A minibinder against an archaeal tRNA methyltransferase

The starting design was a 64-residue minibinder that laid two strands and a helix against its target, the archaeal tRNA(Phe) 7-((3-amino-3-carboxypropyl)-4-demethylwyosine(37)-N(4))-methyltransferase. Every structure and binding outcome here came from computation, with no experiment behind it.

Target sequence: MKNFDLQKKLCLEKLYKPDKSRKGDVDKPIIKLIDQINSLDDYYTTSSCSGRIYLLTEADEKPDVKWLYVSHEKVNVKNIINVLKEKLPNQRIWLRQENMILHVACRTIDDANIMLKIARDIGFRRSGIIADSNIIIVEICSTEKMDVPISDKGKLLVDENYIKFIVKIANEKFSKGRNKLNKFEEEVKKIS

Starting design: EKIKVYALNINGFNFTFTDKQIESEHAARRIRRRLSRALGDGSLEDLTPEQLKAYADKYQDYFR

Computed backbone of the complex, before any changes:
């Protein structure tokens, strides 16, 4: 990758710059993994999320995306039900579960293949290399996700028992993803 | 050589990328998809490279 060391330096300066507000920090469950990757000469991180379970309204106006609820941990279903008992917006509401996604910039294609093999062996089976003349990035992600519409035009489309069921399924998928993240962190430590 | 860095955090979804990285159509497409999902706005997948840069500049002010 052209200008790898300069791009890494500039990206890490932005990533680690203190934020006095504390808002918008890298989510806690992935911080150790990010620090480990960024300590390696031939890699740096460009985007990250440890995984989320959230209620999202479809946006009418940018950037006013309305997150009614967001968690980077397993969810107590009471918290979801309590949010949905309030007046619902007219916009469609989705219950979404997403696992880890991580983009890792790599110095060479060989470096990318090392990272990709680790990711795929652990079970991040949707992982791949994005490469052209300017960039080499490994996208690390898995197939575990949930994306369910639950409300439209201010009305729930499902009853409470169904919400309890889909939250249970979301938590199961989330736990699988967190186990993979933890295993990936362990394997990245072995890169020297 | 001058390299601009965009940094966004959207409820824990962290993005740190350079203008050189988004010149890659493949990389830009993945960034647009992730921004679209993070923000719940499917129209973001259709942004041109210049529109993506402008959007990233605007969002750095909203999510500091």
């Amino acid at each position: 990758m052209k200008n790898f060391d300069l791009q890494k330096k500039l990206c890490l300066e932005k990533l680690y710059k203190p934020d006095k507000s504390r808002k918008g920090d890298v989510d806690k469950p992935i911080i150790k993994l990010i620090d480990q990757i960024n300590s390696l000469d031939d890699y740096y991180t460009t985007s990250s999320c440890s995984g989320r379970i959230y209620l999202l309204t479809e946006a009418d106006e940018k950037p006013d995306v309305k997150w009614l609820y967001v968690s980077h941990e397993k969810v107590n279903v009471k918290n979801i039900i309590n949010v949905l008992k309030e007046k619902l917006p007219n916009q469609r509401i989705w219950l979404r579960q997403e696992n880890m996604i991580l983009h890792v910039a790599c110095r060479t294609i060989d470096d990318a293949n090392i990272m990709l093999k680790i990711a795929r062996d652990i079970g991040f089976r949707r992982s791949g290399i994005i490469a052209d003349s300017n960039i080499i990035i490994v996208e690390i992600c898995s197939t575990e996700k949930m994306d369910v519409p639950i409300s439209d035009k201010g009305k729930l489309l499902v009853d409470e028992n169904y919400i309890k069921f889909i939250v249970k399924i979301a938590n199961e998928k989330f736990s699988k993803g967190r186990n993979k993240l933890n295993k990936f962190e362990e394997e990245v430590k072995k890169i020297s | 050589e001058k390299i601009k860095v965009y940094a966004l955090n959207i409820n824990g979804f962290n993005f740190t990328f350079t203008d050189k990285q988004i010149e890659s159509e493949h990389a830009a497409r993945r960034i647009r998809r992730r921004l679209s999902r993070a923000l719940g706005d499917g129209s973001l997948e259709d942004l041109t490279p210049e529109q993506l840069k402008a959007y990233a500049d605007k969002y750095q002010d909203y999510f500091r």

The binder's first strand ran along the target helix bearing Leu10, Cys11 and Lys14, while its second made backbone hydrogen bonds with target Thr46 and Ser48. Its second helix presented arginines to a surface of mixed charge. Each round tried a mutation on the best design so far, called the template. Residues not marked as the target's belong to the binder.

The first round put isoleucine in place of Glu1, which hydrogen-bonded to target Asn3. Predicted affinity held steady, and the template stayed. Isoleucine found no lasting partner, and the pose shifted, costing Ile10 and Thr18 their contacts. The terminal hydrogen bond apparently mattered little.

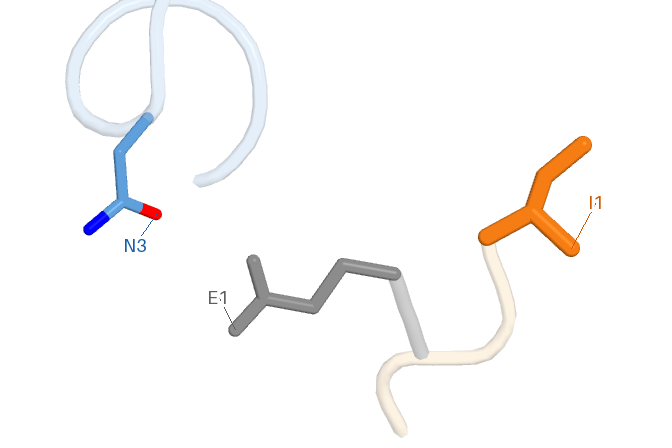
Isoleucine (orange) in place of Glu1 (gray), with target Asn3 (blue). Only one of the repeated predictions is pictured each time, with dashes for its possible hydrogen bonds; only those that persist from model to model count as bonds in the text.

Next came methionine in place of Gln21, a first-helix residue that hydrogen-bonded to target Tyr44 and touched target Ile135. One would expect this variant to bind more tightly, and it became the template. Methionine packed against target Tyr44 and Thr46, suggesting that a flexible nonpolar chain suited this patch better than an amide.

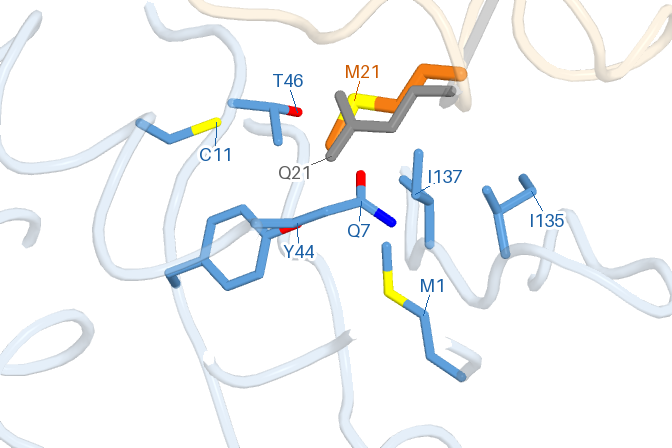
Methionine in place of Gln21, with target Tyr44, Thr46, Ile135 and Ile137.

Round three tried serine in place of Gly12, which sat between the strands and grazed target Asp27, Ser48, Cys49 and His72. The variant was predicted to be looser and was set aside. Serine pressed on target Asp27 and His72, but the turn may have needed glycine's small size or backbone freedom.

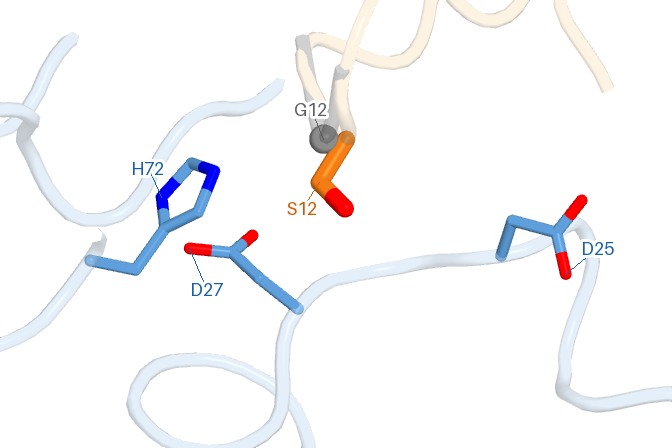
Serine in place of Gly12, with target Asp25, Asp27 and His72.

Methionine in place of Phe63 altered a tail residue with no stable target contact. This variant performed worse than the template in the prediction. Methionine brushed target Lys23, and Ile3 left target Gln7, neither of which clearly explained the decline.

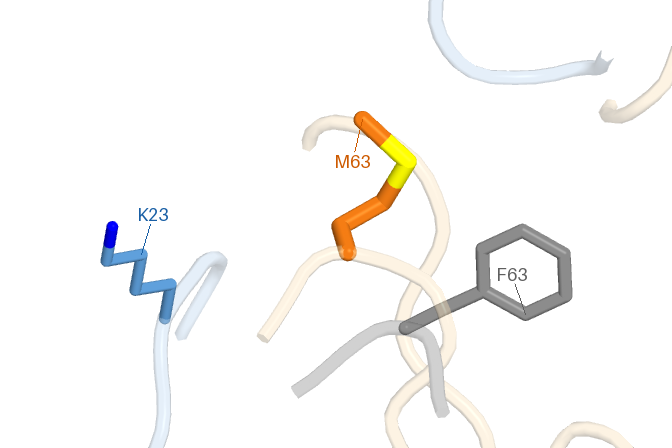
Methionine in place of Phe63, with target Lys23.

Round five put arginine in place of Ser24, a loop residue that hydrogen-bonded to target Asp132 and rested on target Ile135. The modelled complex was likely looser. Arginine formed a salt bridge with target Asp132, but the pose moved, and Ile3 and Thr18 lost hold of target Gln7. Accommodating the long side chain may have cost more than the new charge pairs returned.

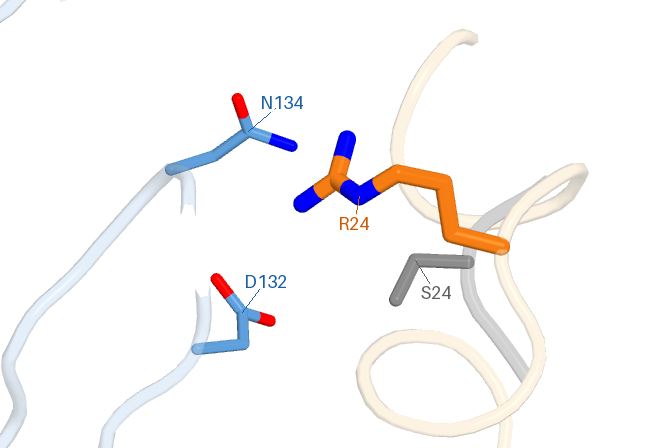
Arginine in place of Ser24, with target Asp132 and Asn134 and the old binder laid onto the new pose.

Leucine in place of Arg37 changed a second-helix residue that formed salt bridges with target Glu98 and Asp147 while lying against the like-charged target Arg96. The variant was dropped for weaker predicted binding. Leucine only skimmed target Arg52, Tyr54 and Glu98, so the salt bridges probably outweighed any repulsion.

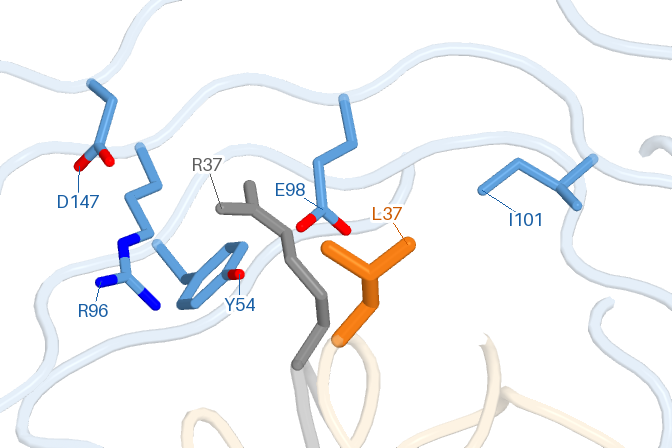
Leucine in place of Arg37, with target Arg96, Glu98 and Asp147.

Round seven tried arginine in place of Asn11, a loop residue that packed on target Trp67 and hydrogen-bonded through its backbone to target His72. Predicted affinity improved greatly, making this the new template. Arginine kept the same contacts, while Tyr62 settled against target Asp64. Arginine can lie favorably across an aromatic ring, but the contacts did not account for so large a gain.

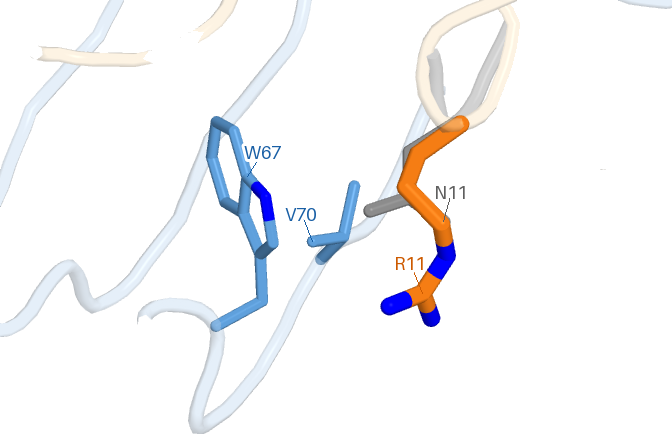
Arginine in place of Asn11, with target Trp67 and Val70.

Serine in place of Arg37 returned to the partner of target Glu98 and Asp147. One would expect far weaker binding from this variant. Serine made only glancing contacts. Since neither a small polar residue nor leucine could substitute, arginine's reach and charge seemed to be what counted.

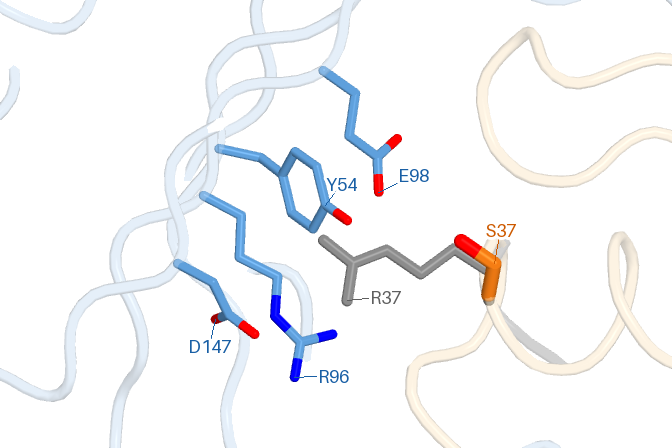
Serine in place of Arg37, with target Arg96, Glu98 and Asp147.

Round nine put lysine in place of Glu1, which by then merely grazed target Leu6. The variant came out on par in predicted binding and was not adopted. Lysine made no persistent contact, consistent with a terminus indifferent to charge.

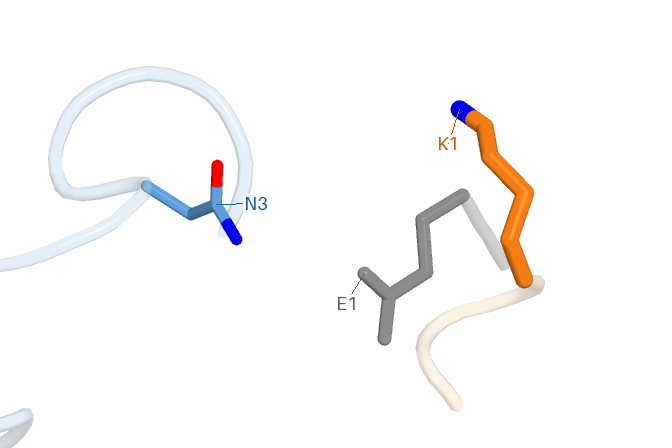
Lysine in place of Glu1, with target Asn3.

Methionine in place of Phe63 was then tried on the current template, where the ring packed on target Pro63 and Asp64. Its computed performance was far worse. Methionine scarcely reached target Asp25, and Tyr62 lost its hold on target Asp64. The ring probably helped seat the tail, which would explain a steeper penalty than before.

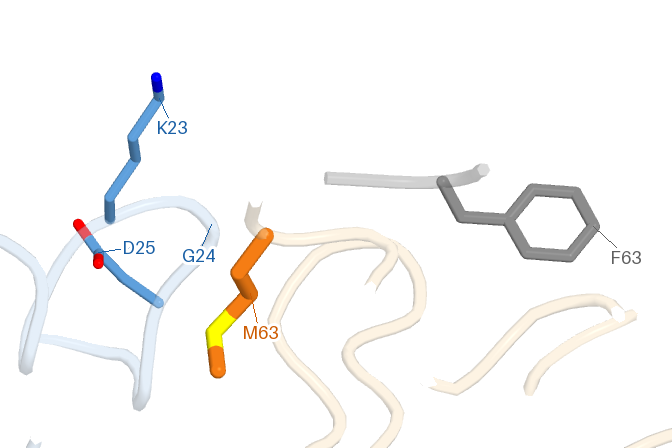
Methionine in place of Phe63, with target Lys23, Gly24 and Asp25 and the old binder laid onto the new pose.

Round eleven tried glutamate in place of Phe15, which lay on target Ser47 from the second strand. The complex was predicted to be much looser. No reliable pose emerged, so new contacts could not be read. A charge replacing a large nonpolar ring may have disturbed the interface or the binder's own fold.

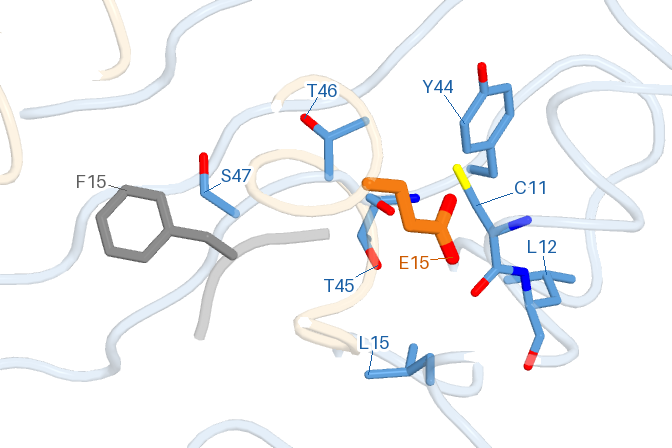
Glutamate in place of Phe15, with target Thr46 and Ser47 and the variant laid onto the earlier design's pose.

Glutamate in place of Asn9 changed a first-strand residue that hydrogen-bonded to the backbone of target Gly24 and Asp25. It was discarded, with much poorer predicted binding. Glutamate formed a salt bridge with target Arg22, but the backbone bonds vanished and Asn14 left target Val26. An amide can donate hydrogen bonds whereas a carboxylate cannot, a plausible reason for the loss.

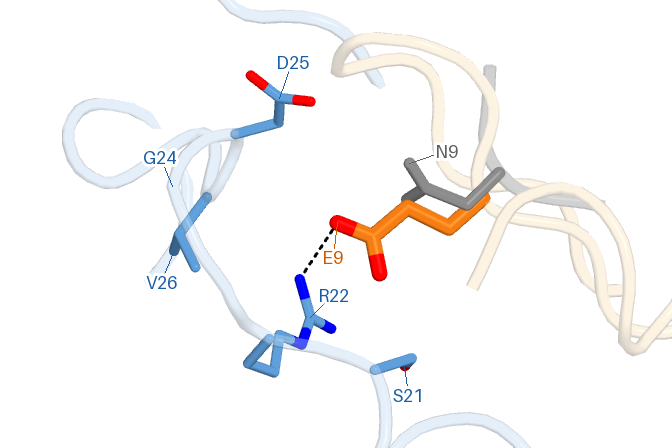
Glutamate in place of Asn9, with target Arg22, Gly24, Asp25 and Val26.

Round thirteen put isoleucine in place of Thr16, a second-strand residue that touched target Cys11 and Lys14 and paired its backbone with target Thr46. Computed affinity improved, and the mutation joined the template. Isoleucine packed on target Cys11, Leu15 and Thr46, although the backbone bond no longer appeared. It kept threonine's strand-friendly branching and probably filled this largely nonpolar site better.

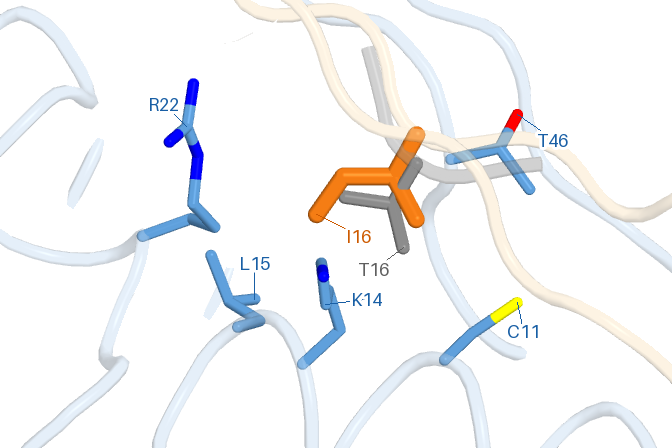
Isoleucine in place of Thr16, with target Cys11, Lys14, Leu15 and Thr46.

Lysine in place of Tyr62 altered the tail residue resting on target Asp64. One would expect this variant to bind far more weakly. Despite that nearby acid, lysine found no steady partner. The pose shifted and Ile10 left target Trp67, suggesting that the ring had helped position the binder.

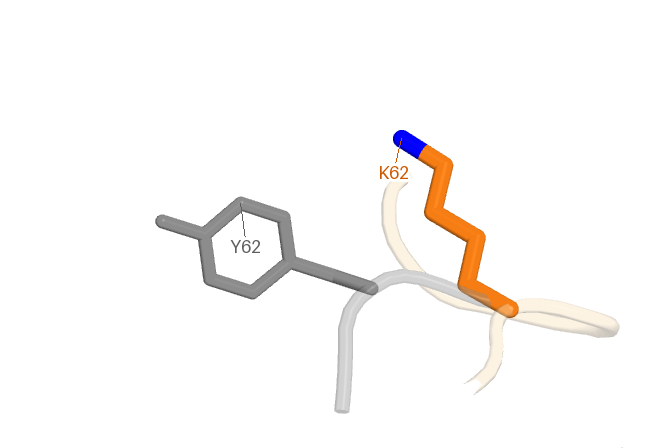
Lysine in place of Tyr62, with the old binder laid onto the new pose and no target residue close enough to draw.

Round fifteen tried tyrosine in place of Ala38, a second-helix residue in faint contact with target Arg52 and Trp67. The prediction was for a far looser binder. Tyrosine packed on target Cys49, Arg52 and Glu98 and added hydrogen bonds, but Phe13 lost contact with target Arg52. The bulky ring may have crowded an already occupied site.

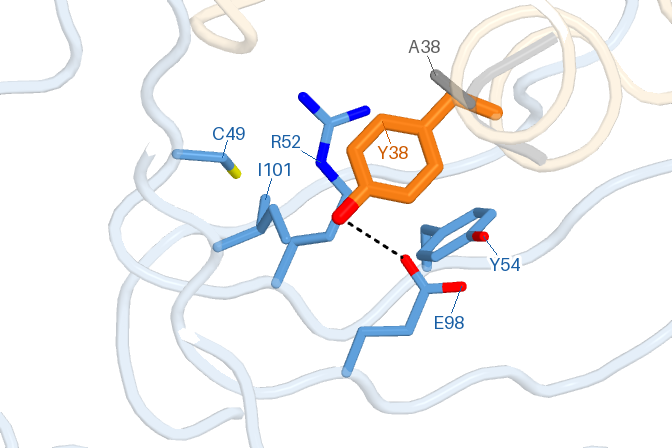
Tyrosine in place of Ala38, with target Cys49, Arg52 and Glu98.

Leucine in place of Arg37 was revisited, with the arginine still bridging target Glu98 and Asp147. The variant fared far worse than the template in the model. Leucine hardly touched target Arg52 and Glu98, and the distant Glu1, Ile3 and Val5 lost contacts. Again, the missing salt bridges were the likeliest cause.

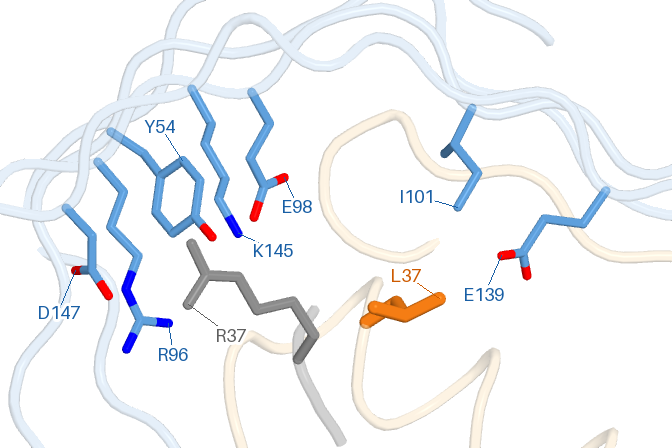
Leucine in place of Arg37, with target Arg96, Glu98 and Asp147.

Isoleucine in place of Arg34 changed another second-helix residue, which lay on target Ile101 and formed a salt bridge with target Glu139. The modelled complex was likely much looser. Isoleucine touched target His103 instead, and Glu1, Ile3 and Val5 again lost contacts. Arginine had presumably served twice over, packing with its stem and pairing with its charged tip.

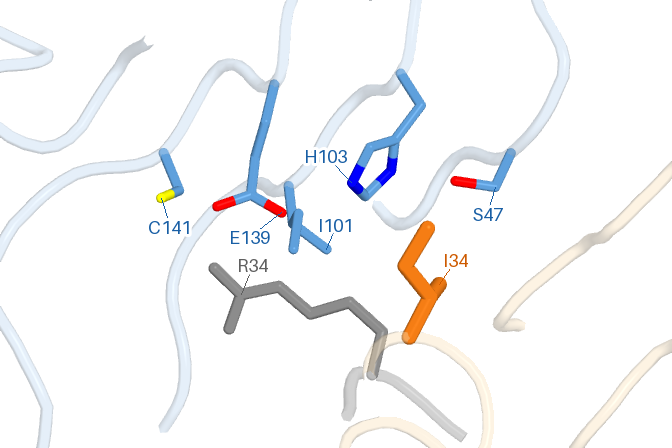
Isoleucine in place of Arg34, with target Ile101, His103 and Glu139.

The best design overall came from round thirteen and carried Arg11, Ile16 and Met21. It had a confidently modelled interface and was predicted to bind far better than the start.

Final design: EKIKVYALNIRGFNFIFTDKMIESEHAARRIRRRLSRALGDGSLEDLTPEQLKAYADKYQDYFR

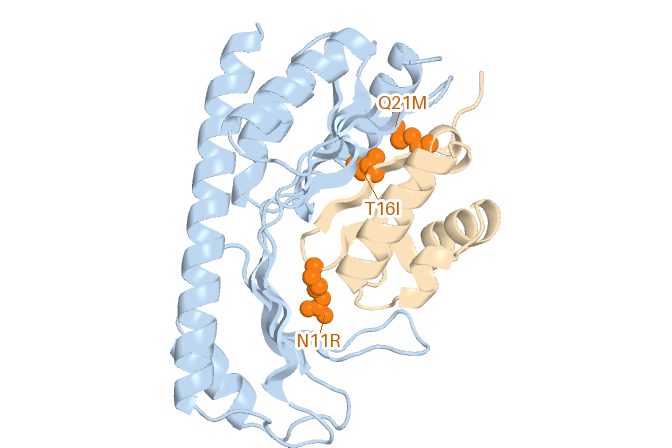
The whole final complex, with the target pale blue, the binder pale orange and side chains differing from the start as orange spheres.

For this target, the predictions favored nonpolar side chains at binder position 16, against target Cys11 and Leu15, and at 21, against target Tyr44 and Thr46. They favored arginine at 11 beside target Trp67, at 34 facing target Glu139, and at 37 facing target Glu98 and Asp147. They also supported keeping the amide at 9 and the aromatic rings at 15, 62 and 63, while position 1 was tolerant. The changes to avoid were enlarging Gly12, Ser24 or Ala38, placing glutamate at 9 or 15, and giving up the salt bridges at 34 or 37.